Side-chain swaps in a minibinder against a PepSY-like protein

This site posed a problem of mixed chemistry: a binder had to cover greasy helical surface and aromatic rings without stranding the polar groups between them. The target was a putative beta-lactamase-inhibitor-like PepSY-like domain-containing protein, possibly a single domain of it. All structures and binding effects here were computed, and none was measured at the bench.

Target: MKKRCYSICVILWVLITTLSATSPTTFHIALKKIYPHATNVSWSQQGNYYVASFTQNGFEKEVWMNGNAQWVMTNTDLQTTDQLTPNVYNDFTLSPYAMWTATNVNLIEFPKRITLYVITVNLNNSSATKQLFYTLNGRLLQTRDVSYINPTLSPGIFEF

Starting binder: DEDDELEKALLELFRILYRRIREEMKRAGMSESEFDFWARVSLRRVFRALFRIAGLSEEELEERFDYYMRRAKEEAEAEEER

Computed backbone of the complex, before any changes:
Amino acid sequence: MKKRCYSICVILWVLITTLSATSPTTFHIALKKIYPHATNVSWSQQGNYYVASFTQNGFEKEVWMNGNAQWVMTNTDLQTTDQLTPNVYNDFTLSPYAMWTATNVNLIEFPKRITLYVITVNLNNSSATKQLFYTLNGRLLQTRDVSYINPTLSPGIFEF
Amino acid sequence: DEDDELEKALLELFRILYRRIREEMKRAGMSESEFDFWARVSLRRVFRALFRIAGLSEEELEERFDYYMRRAKEEAEAEEER
């Protein structure tokens, strides 16, 4: 029963050490600095990341932050090819994937990297599904086959 | 017995911390849904450490955590209505 004798001191030590972690209000404040008009925000945890989800201007945004409340990336679901720059749309329509169905488009923004489009394409309603990684000026950097894997666009996907 | 007294102490501590966290996050302007997420993150972190020190497993924490959250929320809401 010596556990009871240590309870108050150990509880205080645990509280002190857990309070050294980044506080939840820091995440809320950090989000408002980047997106001051974000409303109806929901949060989730994806591994070591915290993700804020909200709708802005008709588009769903996912704002990814690390454990220190630092912005890592924003994924905006643009839904269709309507929002692509002309250069990206033109390259896509001349690519080997021109006859594939574009099922989704995402805009990926970073604090210190170039912005990307990700065009998700599917062949004839089959399982064949790929993600096409474009620069805004129309250069196809990489393709990712997601036919049989989790298609989630997490920060690690973009370290190519 | 001793296990009942430990359970009562853990629940009481959870309730106290929950109320303090609720007050702090409301002052920061968090919505109720934002608060629920971050309260769960914060209290799970604290109680994971406490359970580890008490020799209780992660599975034992998971078995109790939603009950602790529900009880603390009900009690905090009752106090605010007074």

Each mutant was built on and compared with the baseline, the best design up to that point. Swaps always refer to the binder, and target residues are marked as such.

1. In E23A/F37G/W38L/I53L, helix 2 residues F37 and W38 had both rested on target W43 and Y50, and I53 on target V10; E23 had no steady partner. Predicted affinity fell sharply. The binder shifted, G37 only grazed target W43, L38 no longer reached target Y50, and L53 lost contact. Removing two rings probably left the target's aromatic patch poorly covered.

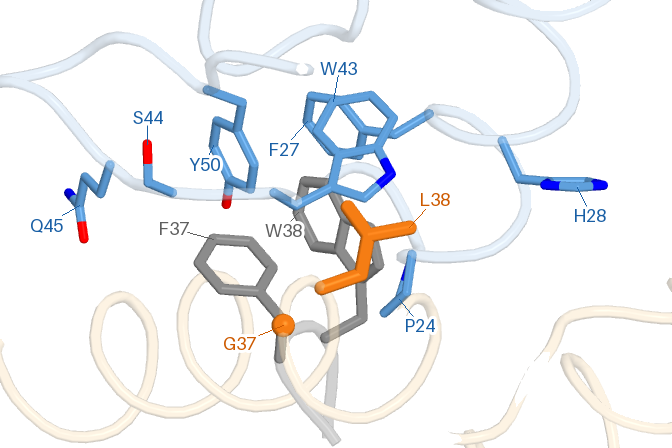
W38L and F37G near target F27, W43 and Y50, with old side chains gray, new ones orange and target residues blue. Here and below, any dashes link polar atoms that lie close in one sampled model; the text counts only contacts that most of the models share.

2. L17W/F37L/V46S replaced the unengaged L17, the F37 ring on target W43, S44 and Y50, and V46, which brushed target V14 and T18. Predicted binding was much weaker. In a shifted pose, W17 reached target V14 and L19 and S46 hydrogen-bonded to target T22, but L37 held only target W43. The new contacts apparently could not make up for the ring.

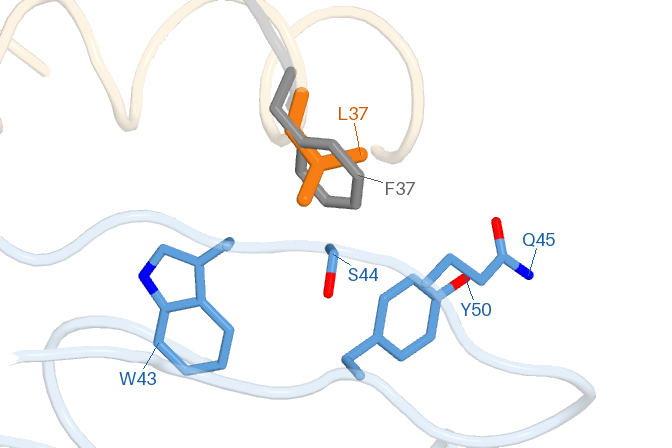
F37L beside target W43, S44 and Y50.

3. L13Y/S31H/E34D included helix 2 residue E34, which had hydrogen-bonded to target H28 and W43. L13 had been free, and loop residue S31 had skimmed target V41. Predicted affinity decreased greatly. Y13 found target I11 and L15, but H31 held nothing and D34 lost both hydrogen bonds, perhaps because aspartate is one carbon shorter.

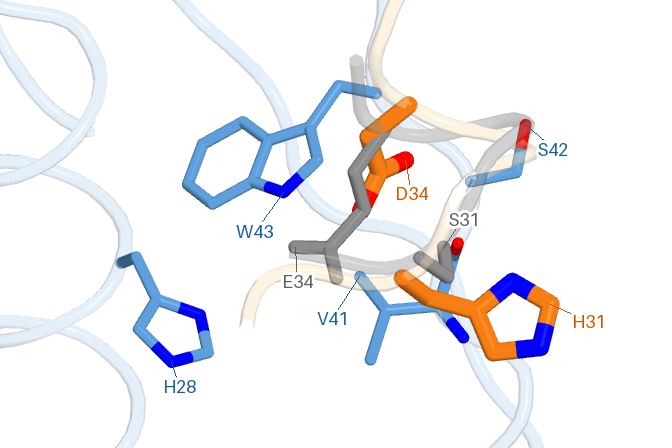
E34D and S31H near target H28, V41 and W43.

4. E2Q/M30F/E34S altered the unpaired E2, loop residue M30 against target P24, T25 and H28, and E34 again. It was predicted to destabilize the complex severely. F30 kept the methionine's partners, while S34 bonded to the backbone of target V41 instead of reaching target H28 and W43. Binder M25 and A28 lost their packing too, so the damage may have been shared.

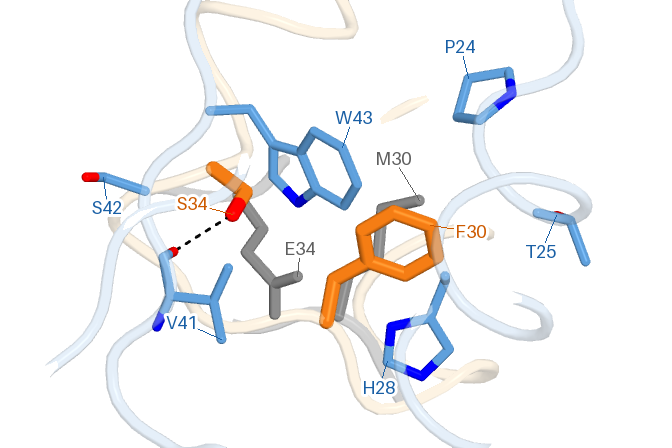
M30F and E34S with target P24, T25, H28, V41 and W43.

5. Before L13F/A28N/S33W/E34H, L13 had been free, A28 had lain against target T25, S33 had brushed target V41, and E34 had bridged target H28 and W43. Predicted affinity fell steeply. No reliable binding geometry emerged, so no contacts could explain the loss.

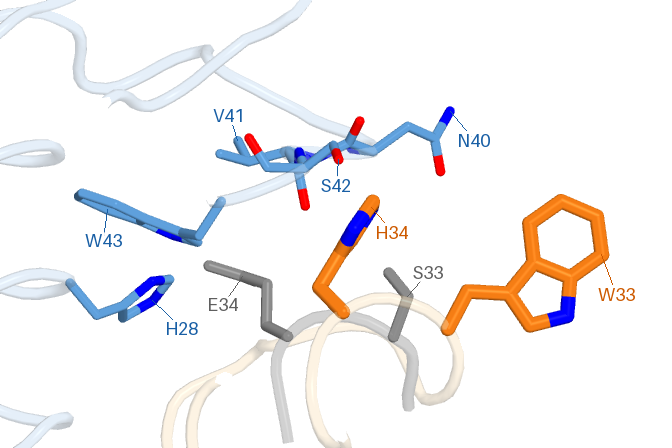
E34H and S33W near target H28, V41 and W43.

6. M25N/R45L/V46F/A49L replaced M25 on target P24, R45 on target A21, V46 at the edge of target V14 and T18, and the unengaged A49. Predicted binding was far weaker. The binder moved and F46 met target L15, but N25 made only glancing contacts and neither leucine found a partner. Extra hydrophobic bulk seemed of little use where it missed the target.

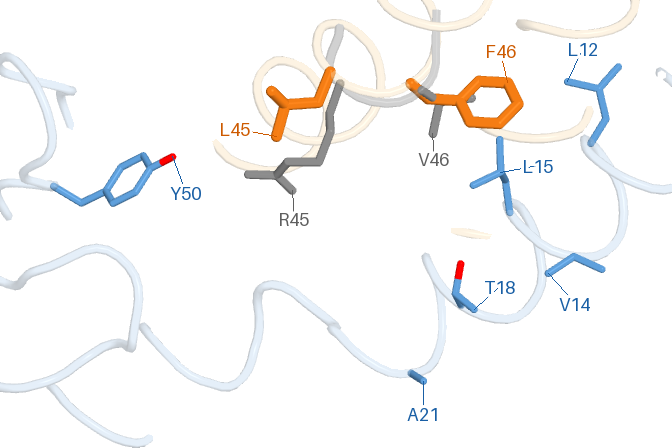
V46F and R45L with target V14, L15, T18 and A21.

7. L17R/E34I/F37I/A54L changed two noncontacting residues and both E34 and F37, which had flanked target W43. Predicted affinity decreased drastically. The complex could not be modelled with confidence, though isoleucine offers neither hydrogen bonds nor a flat ring, which may have mattered.

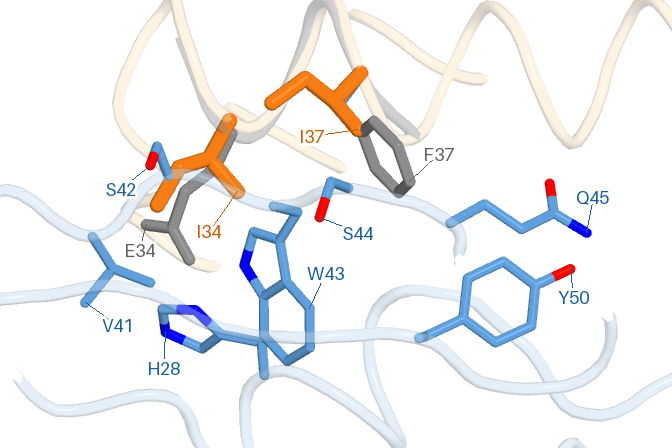
E34I and F37I, laid onto the earlier design's pose, near target H28, W43 and Y50.

8. In L17V/M25G/S33K, L17 had lacked a partner, M25 had covered target P24, and S33 had skimmed target V41. Predicted affinity increased, and this mutant became the baseline. K33 hydrogen-bonded to target N40 and S42, while V17 and G25 made only light contact and binder I21 took over at target P24. Lysine's reach to the polar strand edge was a plausible cause, though it was not tested alone.

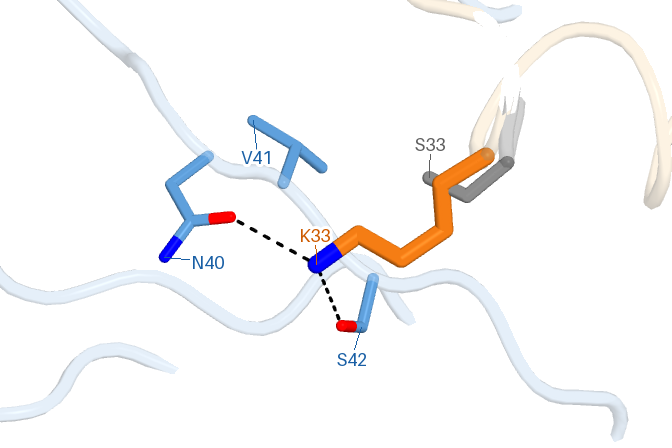
S33K beside target N40, V41 and S42.

9. D4E/L13I/L56K/Y67E involved one contacting residue, L13 of helix 1, which now lay on target L15. Predicted affinity was essentially unchanged, and the baseline was kept. I13 rested on target L12 instead, probably an even trade between greasy contacts, and the other three positions stayed clear of the target.

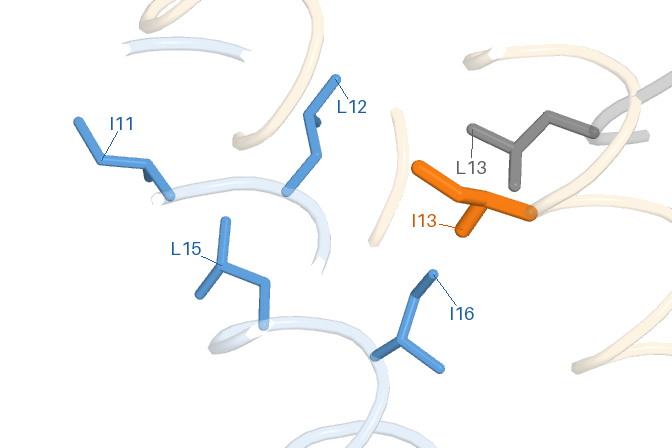
L13I among target I11, L12 and L15.

10. E24D/A28D/E34D/L50I replaced E24, which grazed target S23 to T25; A28, against target T25 and H28; E34, bonded to target H28 and W43; and L50, on target V14. Predicted affinity fell a long way. No dependable pose remained. A charge in the snug position 28 or the shorter acid at 34 could have contributed.

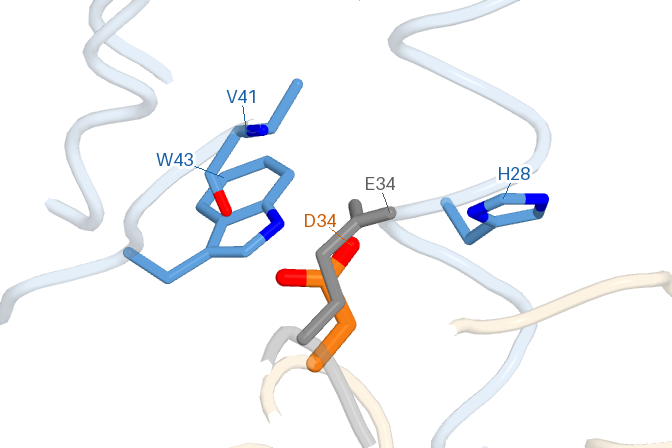
E34D near target H28, V41 and W43.

11. E34N/F37M/A49L took out the glutamate and phenylalanine on target W43, plus A49, which brushed target V14. The swaps were predicted to destabilize the complex greatly. The binder's placement was too uncertain to read, but a shorter amide and a flexible thioether may have been poor substitutes for acid and ring.

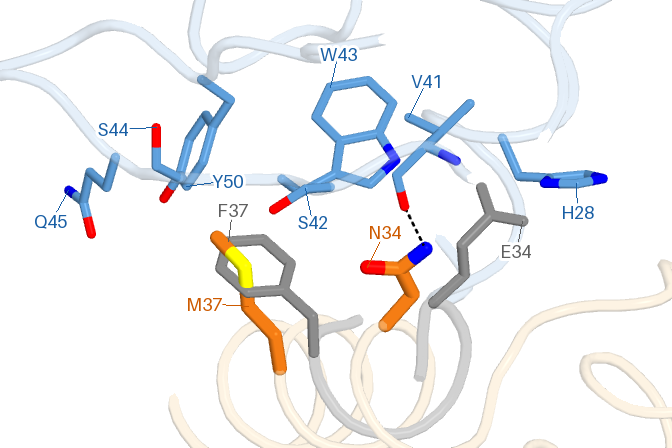
F37M and E34N by target H28, W43 and Y50.

12. A9L/V41I/S42Y/V46I enlarged four side chains. A9 had been free, V41 had just reached target Y50, S42 had bonded to the backbone of target T22, and V46 had lain on target T18. Predicted binding was stronger, and all four swaps entered the baseline. Y42 spread across target L19, T22, S23 and P24 and hydrogen-bonded to T22. L9 reached target I8, I41 settled on target Y50, and I46 kept target T18. Together they probably filled gaps without sacrificing polar contact.

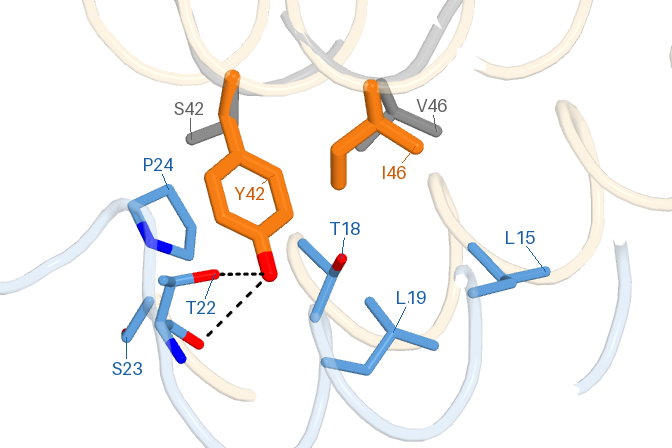
S42Y and V46I with target T18, L19, T22 and P24.

13. In E5N/L6H/E24D/I53F, E5 and L6 had grazed target R4, E24 had bonded to target S23, and I53 had nestled against target V10, I11 and V14. Predicted affinity decreased. F53 had no steady contact, D24 lost the hydrogen bond, and binder Y42 and L50 lost interactions too. Since leucine at 53 had also disengaged, isoleucine's shape may have suited that spot.

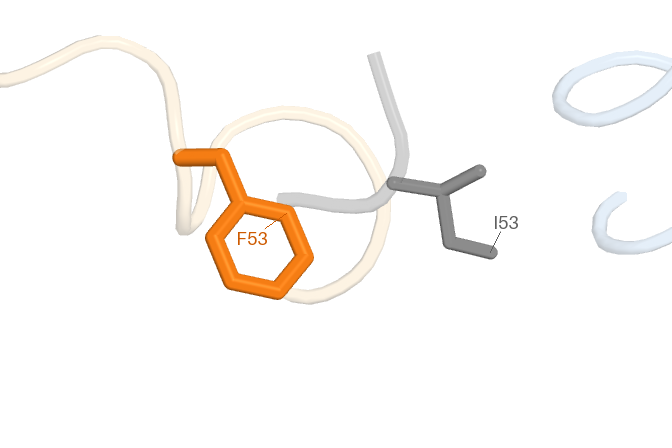
I53F, with the old binder laid onto the new pose and no target residue close enough to draw.

14. E2Q/E24R/A28S replaced E2, now in a salt bridge with target R4, along with E24 on target S23 and A28 on target T25 and H28. Predicted binding was weaker. S28 preserved the alanine's contacts, but Q2 and R24 only skimmed the target, and binder L9, L13 and V17 lost packing. Giving up both glutamate interactions may have loosened helix 1.

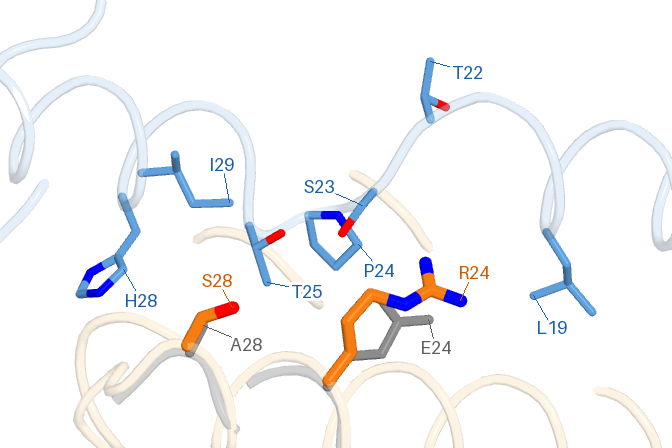
E24R and A28S near target S23, T25 and H28.

15. L9W/K33N/I41W/Y42H changed L9 on target I8, K33 on target N40 and S42, I41 on target Y50, and Y42 around target T22. Predicted affinity fell. W41 gained contacts, including a hydrogen bond to target Y50, but W9 and N33 disengaged and H42 kept only target P24. The shorter side chains at 33 and 42 probably could not reach their polar partners.

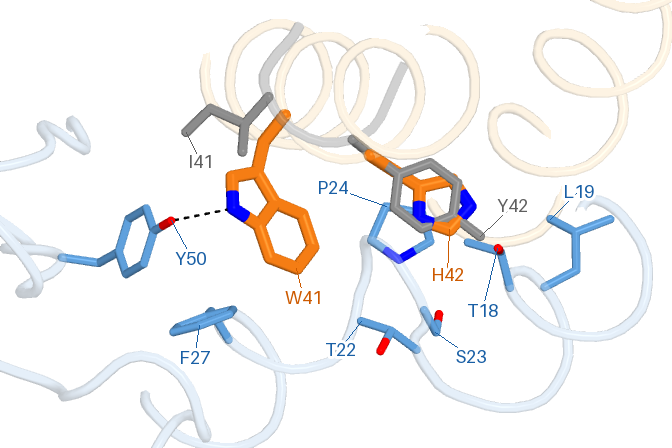
Y42H and I41W with target T22, P24, F27 and Y50.

16. L6M/L10R/E34V/F37Y replaced L6 and L10, both near target I11, and E34 and F37 on target W43. Predicted affinity held about level, and the baseline stayed. In a shifted pose, M6 met target V10, R10 disengaged, V34 lay on target V41 and W43, and Y37 covered target W43 and S44. The hydrogen bonds of E34 thus appeared dispensable here, perhaps because packing and a new salt bridge from binder E5 to target K3 compensated.

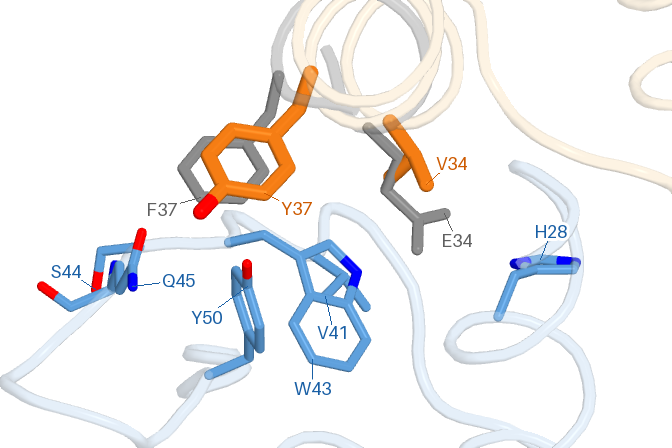
F37Y and E34V near target V41, W43 and S44.

17. E24D/G29A/F37L/R45E altered E24 on target S23, F37 on the aromatic patch, and G29 and R45, which brushed target H28 and Y50 respectively. Predicted affinity decreased sharply. No trustworthy pose was obtained, though the result matched every other mutant lacking a ring at 37.

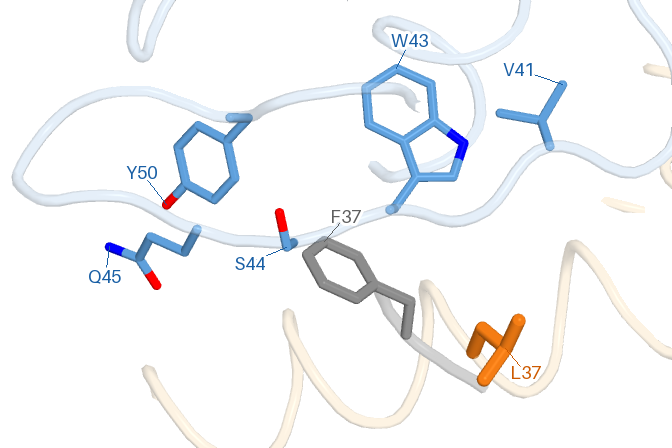
F37L with target W43, S44 and Y50.

The best design was mutant 12, which carried A9L/L17V/M25G/S33K/V41I/S42Y/V46I. Its interface was modelled with confidence, and its predicted binding was far stronger than that of the starting binder.

Final binder: DEDDELEKLLLELFRIVYRRIREEGKRAGMSEKEFDFWARIYLRRIFRALFRIAGLSEEELEERFDYYMRRAKEEAEAEEER

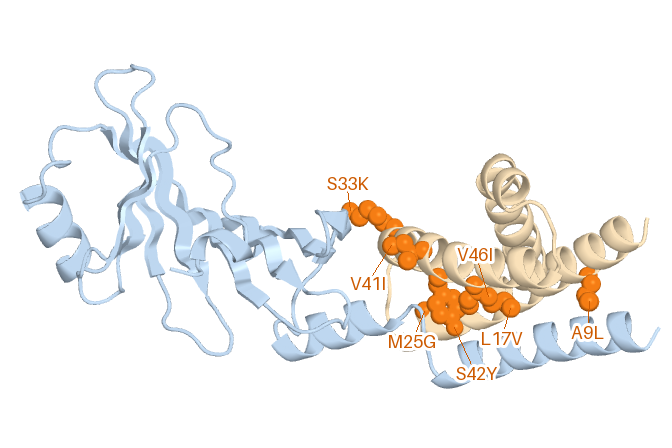
The final complex, with the target pale blue, the binder pale orange and side chains that differ from the start as orange spheres.

No swap was tested alone, so these preferences are inferences. The predictions favored aromatic rings at binder 37 and 38 over target W43 and Y50, and tyrosine at 42 beside target T22. They favored aliphatic side chains at binder 9, 10, 13, 17, 46, 50 and 53 along the target's greasy helix, and isoleucine at 41 on target Y50. Long polar side chains suited the edges: binder K33 at target N40 and S42, E2 at target R4, E24 at target S23, and E34 at target H28 and W43, although valine was tolerated at 34 in one setting. They disfavored removing the ring at 37, shortening those polar side chains, and putting large rings at 9 or 53, where they failed to meet the target.